Q: The target is a tail assembly chaperone from Rhodobacterales: MTKFILADTPRYWWPVVVNMPDTDNPGQFAERTFKVLFEPRDQDAEAAERACVLAILDVEEQLKEDRMSLAAVIKDWDEIVDTDKTPVPFNAAKVDQMLRQPWARVAVWTAYHESMAGGAHLGN

The starting binder is a nanobody, numbered sequentially rather than by an antibody scheme: QVQLQESGGGSVQAGGSLRLSCVASGSTSPMDEMDWYRQAPGKQRELVAGIVISGYTYYGDFVKGRFTISRDNAKNTVYLQMDSLKPEDTAVYYCAAIELDVFTGMNVYWGHGTQVTVSS

Predicted structure:
Amino acid sequence: MTKFILADTPRYWWPVVVNMPDTDNPGQFAERTFKVLFEPRDQDAEAAERACVLAILDVEEQLKEDRMSLAAVIKDWDEIVDTDKTPVPFNAAKVDQMLRQPWARVAVWTAYHESMAGGAHLGN
Amino acid sequence: QVQLQESGGGSVQAGGSLRLSCVASGSTSPMDEMDWYRQAPGKQRELVAGIVISGYTYYGDFVKGRFTISRDNAKNTVYLQMDSLKPEDTAVYYCAAIELDVFTGMNVYWGHGTQVTVSS
């Protein structure tokens, strides 16, 4: 019910669904959700980022560059809490911490690419 | 262990077309991303096109508009339709596949390559 807003650098909130082990129910998975404000790269920049990451031979360095590449498109978040249920502030150190958690990294990577593909017809 | 096998390479005259295929075997699920790279003698490997499991695609600057990447997730196969070929497109074309893994991070697999030769 809102109008289309033309912006130089579009940003949009997108849901992230993390499927991770349920600490309260051993042997089961639970879905956890939060929201991320994405500012996507254009197609040419995206291609350059992927080529750069895949050219790295050292596996550990490659993973680090992949995390940094993903972090660059994350501009804010909401609904992330710590163990005391206190909202976690958005900053570079906390983004890196979140992306080092493998379930979260996979979920954010997936959400980002879905947001650019329109979300329809994703594989299973 | 995932294995990639490219096919469809060959020789064509400038302006011609080729369709490359790459099948990923050894996995029960689709790859998270499948890409085409190419390497000419004495040059570094460069991205031609990539396609994510979501359907999102991207292309290297030099091939945008002339090549089309697509995938069939059920067959774990990626395709590259190459039209309006130029002699500078001559290279070995490699398939790459990316598998996200929650514990190891990111697994990258490479095919053995298929030769594409475009004569003037």
């Amino acid at each position: 019910m809102t109008k289309f807003i033309l912006a130089d650098t579009p940003r949009y909130w997108w849901p992230v669904v993390v499927n991770m082990p349920d600490t309260d129910n051993p042997g089961q998975f639970a879905e956890r959700t939060f929201k991320v404000l994405f500012e996507p790269r254009d197609q040419d920049a995206e291609a350059a980022e992927r080529a750069c990451v895949l050219a790295i031979l050292d596996v550990e360095e490659q993973l680090k560059e992949d995390r940094m590449s993903l972090a660059a498109v994350i501009k804010d978040w909401d609904e992330i809490v710590d163990t005391d249920k206190t909202p976690v502030p958005f900053n570079a150190a906390k983004v890196d911490q979140m992306l080092r958690q493998p379930w979260a990294r996979v979920a954010v990577w997936t959400a980002y690419h879905e947001s650019m593909a329109g979300g329809a017809h994703l594989g299973n | 262990q995932v294995q990639l096998q490219e096919s469809g390479g060959g020789s064509v005259q400038a302006g011609g077309s080729l369709r490359l295929s790459c099948v990923a075997s050894g996995s029960t699920s689709p790859m998270d991303e499948m890409d085409w790279y190419r390497q000419a003698p004495g040059k570094q490997r460069e991205l031609v096109a990539g396609i994510v499991i979501s359907g999102y695609t991207y292309y290297g600057d030099f091939v945008k508009g002339r090549f089309t990447i697509s995938r069939d997730n059920a067959k774990n196969t990626v395709y590259l339709q190459m039209d309006s070929l130029k002699p500078e497109d001559t290279a070995v074309y490699y398939c790459a596949a990316i598998e996200l893994d929650v514990f190891t991070g990111m697994n990258v697999y490479w095919g053995h390559g298929t030769q594409v030769t475009v004569s003037s």

Where is the site?

A: It spans two helical stretches of the target, roughly Gln43 to Asp66 and Pro102 to Ala117. Every structure here, and every gain, loss or tie, is computed rather than measured.

Q: The first mutant changes the binder's phenylalanine 103 to methionine and methionine 106 to asparagine. Is it likely to gain or lose affinity?

A: Both lie in CDR3, where Phe103 has no steady partner and Met106 rests against target Gln62 and Asp66. A large loss is predicted. No reliable pose emerges, so neither edit can be singled out. The starting design remains the template, the best so far, on which each mutant is built.

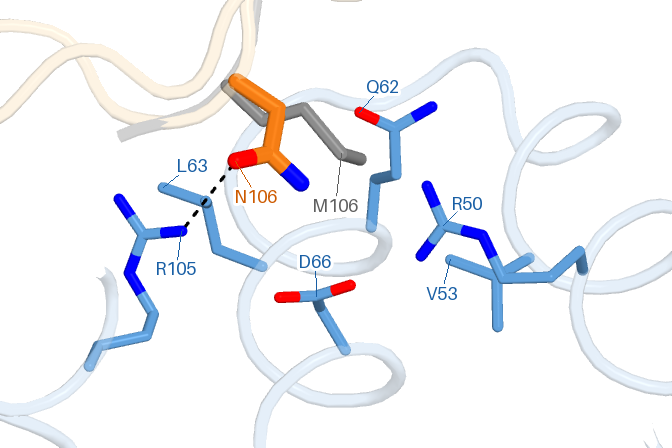
Methionine 106 to asparagine, with the old side chain gray, the new one orange, and target residues including Gln62 and Asp66 blue. Throughout, dashed lines are the polar contacts of just the one model drawn; only those that persist from model to model count as bonds in the text.

Q: How would you characterise tyrosine 59 to lysine?

A: This CDR2 tyrosine grazes target Gln43, Asp44 and Ala47. The predicted effect is neutral. Lysine still brushes Gln43 and Ala47, suggesting that this peripheral position needs no ring. The template stays.

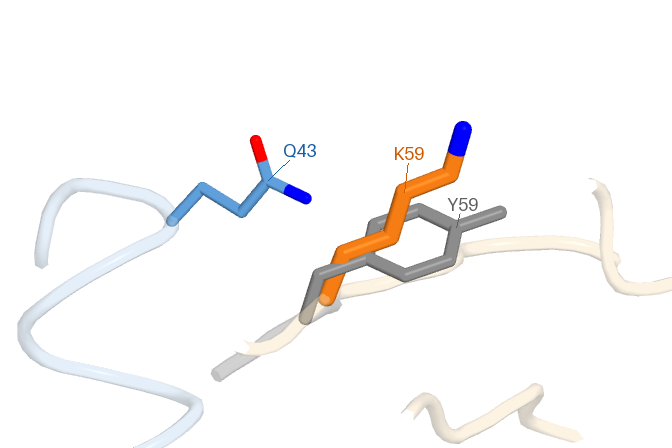
Tyrosine 59 to lysine, beside target Gln43.

Q: Would aspartate 101 to glutamate make the complex more or less stable?

A: In CDR3, Asp101 hydrogen-bonds through its backbone to target Arg105. The modelled complex is less stable, so aspartate stays. Glutamate keeps that bond, leaving the loss unexplained by contacts.

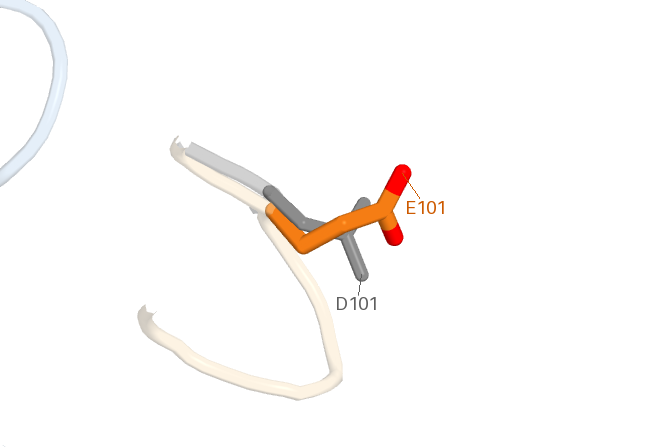
Aspartate 101 to glutamate, with no target residue near enough to draw.

Q: Would serine 54 to tryptophan outcompete the template?

A: Ser54, in CDR2, hydrogen-bonds to the backbone of target His113 and touches Glu114. The predictions look evenly matched, and serine stays. Tryptophan spreads over target Thr110, His113, Glu114 and His121, perhaps trading the hydrogen bond for broader contact.

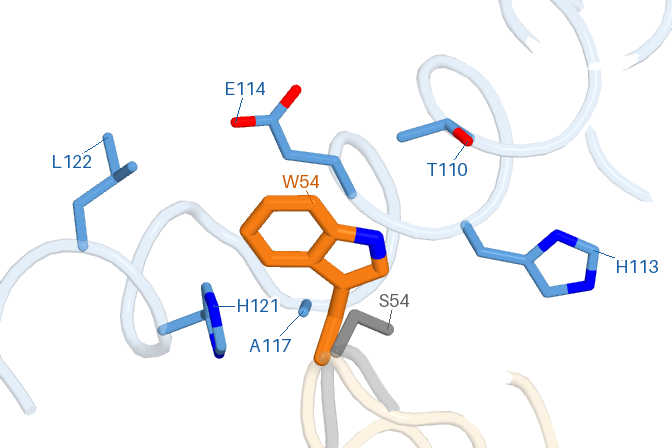
Serine 54 to tryptophan, near target Thr110, His113, Glu114 and His121.

Q: What is the expected effect of tyrosine 58 to isoleucine?

A: Tyr58, in CDR2, lies against target Gln43, Ala47 and Arg50. The edit is expected to enhance binding and joins the template. Isoleucine meets target Glu46, Ala47 and Arg50, while binder Glu33 gains packing against Arg50, its salt-bridge partner. A compact, branched side chain may fit this helix better.

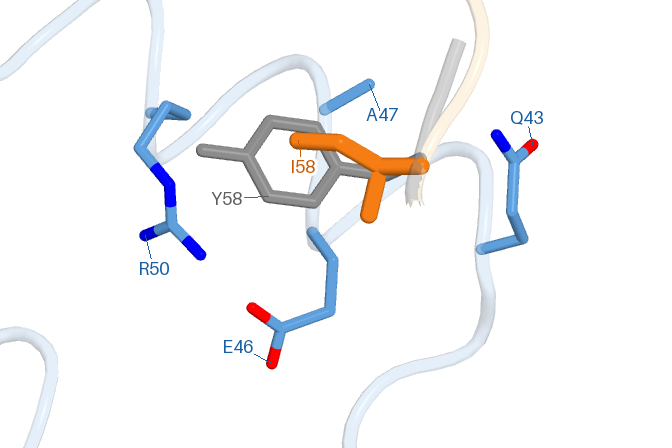
Tyrosine 58 to isoleucine, with target Gln43, Glu46, Ala47 and Arg50.

Q: Take valine 52 to threonine with tyrosine 56 to aspartate: stronger or weaker?

A: In CDR2, Val52 touches target Trp109 and His113, and Tyr56 covers target Glu46, Met116 and Ala117. Predicted binding is far weaker, and the pair is dropped. Threonine keeps valine's partners. Aspartate hydrogen-bonds to His113 and retains Met116 but loses Glu46 and Ala117. Replacing a ring with an acid near Glu46 could be costly, though the edits are not separated.

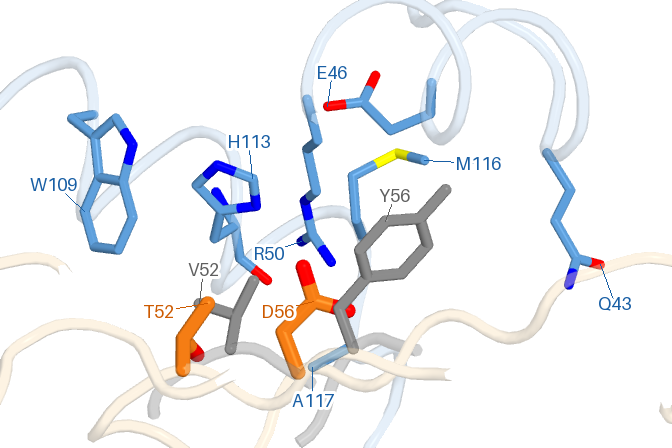
Valine 52 to threonine and tyrosine 56 to aspartate, near target Glu46, Trp109, His113 and Met116.

Q: Is affinity likely to rise or fall with glycine 105 to aspartate plus methionine 106 to asparagine?

A: In CDR3, the Gly105 backbone hydrogen-bonds to target Arg105, and Met106 touches target Asp66. Affinity is predicted to fall sharply, so neither is kept. There is no dependable pose. Both mutants carrying Asn106 fare badly, which casts suspicion on it without isolating it.

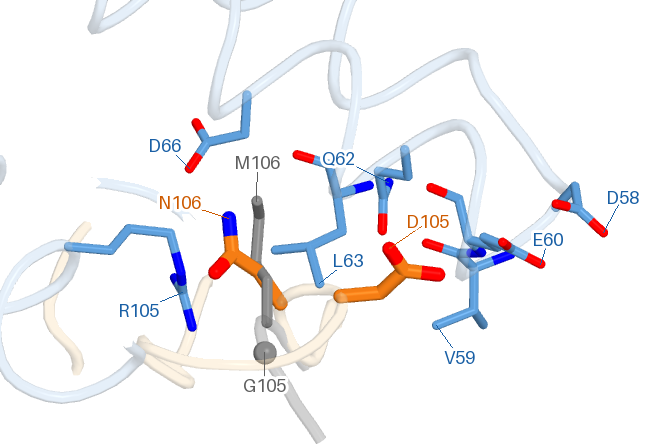
Glycine 105 to aspartate and methionine 106 to asparagine, laid onto the earlier pose near target Gln62, Asp66 and Arg105.

Q: How would you describe aspartate 32 to glycine with aspartate 35 to alanine?

A: In CDR1, Asp32 leans on target Trp109, while Asp35 skims target Arg50 and Leu54. The prediction is strongly unfavourable, and both aspartates stay. Without a trustworthy pose, the cause remains open.

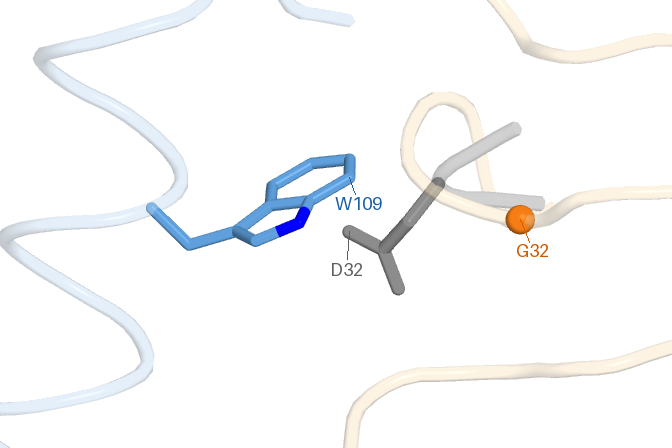
Aspartate 32 to glycine, beside target Trp109.

Q: With only aspartate 35 to threonine, is the complex more or less stable?

A: Asp35 has just those light contacts with target Arg50 and Leu54. The computed complex is much less stable, so the template holds. Threonine has no steady partner, and binder Tyr56, Ile58 and Asp101 lose their links to target Glu46, Ala47 and Arg105, respectively. Asp35 may support the shape of the whole binding face.

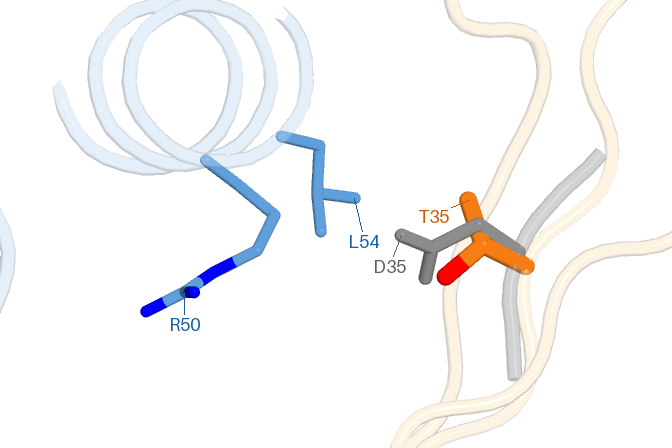
Aspartate 35 to threonine, with target Arg50 and Leu54.

Q: Would isoleucine 98 to valine beat the template for the target?

A: Ile98, in CDR3, sits against target Leu54. The prediction says it would, and Val98 enters the template. Valine touches the same leucine, so contacts do not explain the gain. One less carbon might ease the fit.

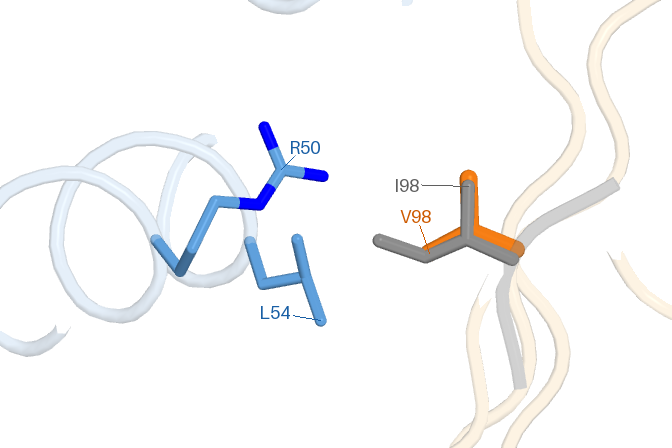
Isoleucine 98 to valine, with target Arg50 and Leu54.

Q: What should I expect from threonine 104 to aspartate?

A: Thr104, in CDR3, just reaches target Leu63. The edit is expected to diminish binding and is left out. The faint contact persists, but a charge may be unwelcome beside leucine.

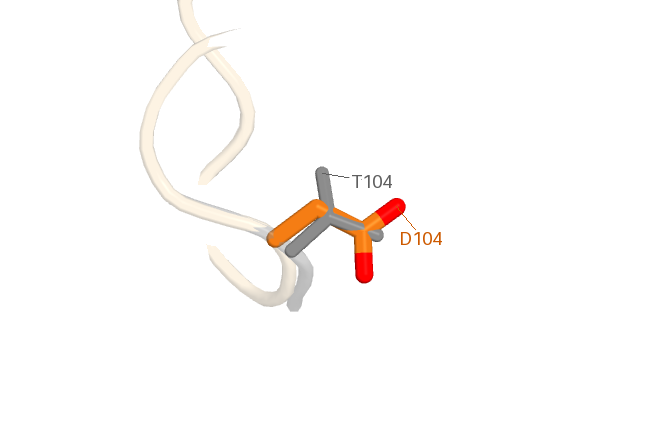
Threonine 104 to aspartate, with no target residue close enough to show.

Q: Stronger or weaker with valine 52 to threonine and asparagine 107 to aspartate?

A: Val52 touches target Trp109 and His113, while Asn107, in CDR3, has no lasting contact. Predicted binding is stronger, and both edits join the template. Thr52 keeps the same partners, and Asp107 finds none. Binder Glu33 gains target Trp109, while binder Tyr37 loses target Ala51. The nanobody may settle differently, but neither edit can take sole credit.

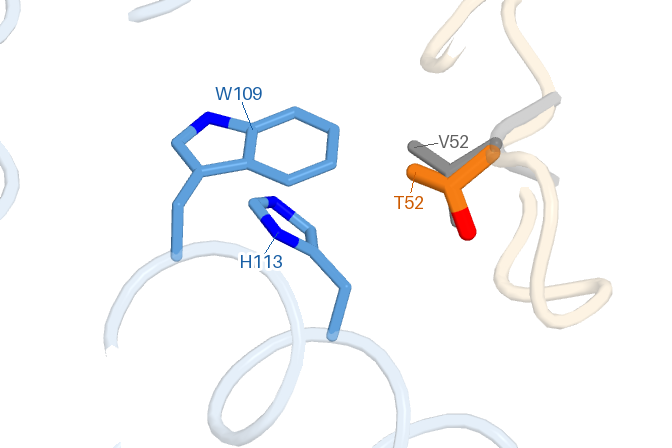
Valine 52 to threonine, with target Trp109 and His113.

Q: Is tyrosine 56 to arginine likely to gain or lose affinity?

A: Tyr56 now covers target Glu46, His113, Met116 and Ala117. A large loss is predicted, so tyrosine stays. No convincing pose forms. A flexible, charged chain may be a poor substitute for the broad ring.

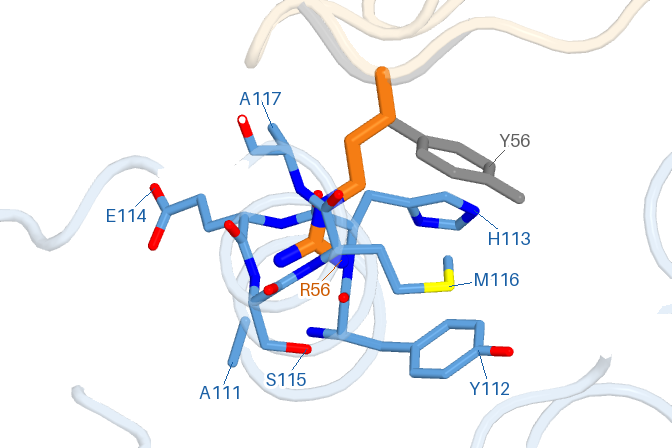
Tyrosine 56 to arginine, laid onto the earlier pose near target His113, Met116 and Ala117.

Q: How would you characterise threonine 52 to valine with tyrosine 59 to isoleucine?

A: Thr52 meets target Trp109 and His113, and Tyr59 grazes target Gln43 and Ala47. The modelled effect is very unfavourable, and the template stands. Valine keeps both partners, while isoleucine brushes only Gln43. Binder Tyr56 loses His113, and target Asp44 gains a salt bridge with binder Lys64 but a like-charged neighbour in binder Asp61. Either edit could be shifting the pose.

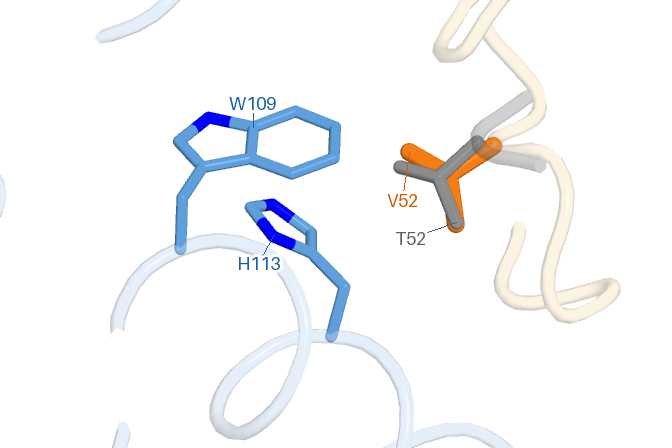
Threonine 52 to valine, with target Trp109 and His113.

Q: Would tyrosine 56 to leucine leave the complex more or less stable?

A: The ring spans target Glu46, His113, Met116 and Ala117. The complex is predicted to be far less stable, so the edit is dropped. Leucine holds all but Glu46, and binder Glu33 loses target Trp109. Hydrophobicity apparently cannot replace tyrosine's reach and flat shape.

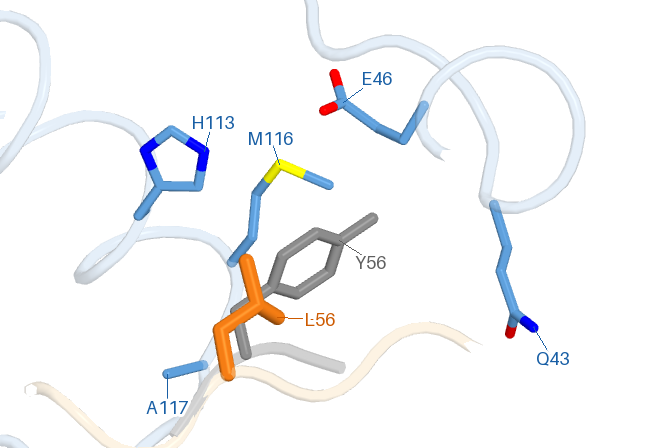
Tyrosine 56 to leucine, near target Glu46, His113, Met116 and Ala117.

Q: Would tyrosine 59 to glycine outcompete the template?

A: Tyr59 lightly touches target Gln43 and Ala47. The mutant is predicted to lose and is set aside. Glycine skims only Ala47. Since lysine is tolerated here, the cost may come from a looser backbone rather than the missing ring.

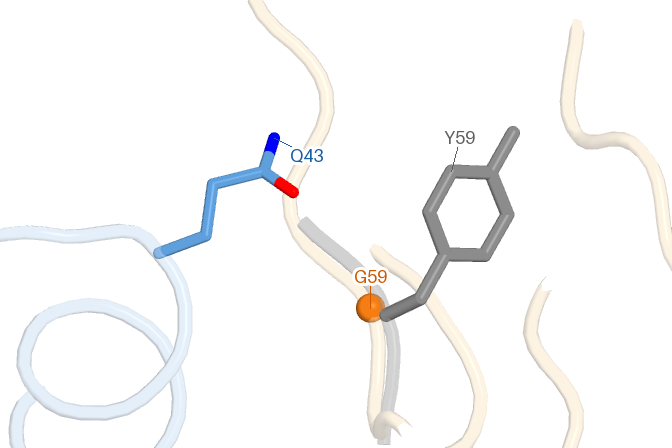
Tyrosine 59 to glycine, beside target Gln43.

Q: Which design is best overall?

A: It carries valine 52 to threonine, tyrosine 58 to isoleucine, isoleucine 98 to valine and asparagine 107 to aspartate, and is predicted to bind far better than the start: QVQLQESGGGSVQAGGSLRLSCVASGSTSPMDEMDWYRQAPGKQRELVAGITISGYTIYGDFVKGRFTISRDNAKNTVYLQMDSLKPEDTAVYYCAAVELDVFTGMDVYWGHGTQVTVSS

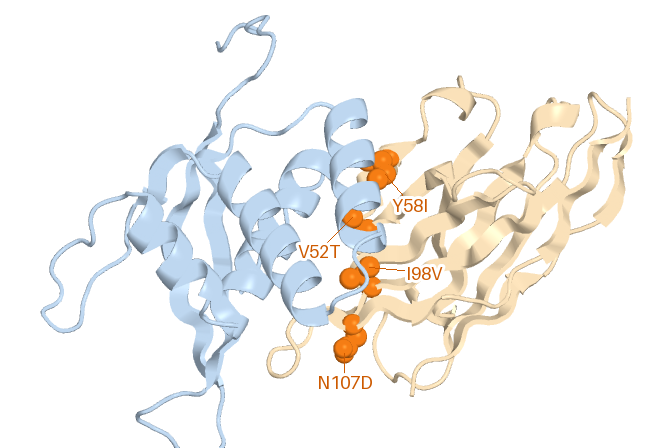
The final complex, with the target pale blue, the binder pale orange and the changed side chains as orange spheres.

Q: What does this target want from a binder?

A: The predictions favour tyrosine at binder position 56, spanning target Glu46, His113, Met116 and Ala117. They prefer compact, branched hydrophobic residues at 58 and 98, against target Ala47 and Leu54 respectively. Threonine at 52, facing target Trp109 and His113, is favoured together with binder Asp107.

The best model also keeps binder Glu33 paired with target Arg50, binder Leu100 and Val102 on the hydrophobic surface from target Pro102 to Trp109, and binder Met106 against target Gln62 and Asp66. The backbones of binder Asp101 and Gly105 hold target Arg105.

In the binder, the predictions argue against arginine or leucine at 56, glycine at 59, glutamate at 101, aspartate at 104 and, less certainly, asparagine at 106. They also favour keeping Asp35, however little of the target it touches.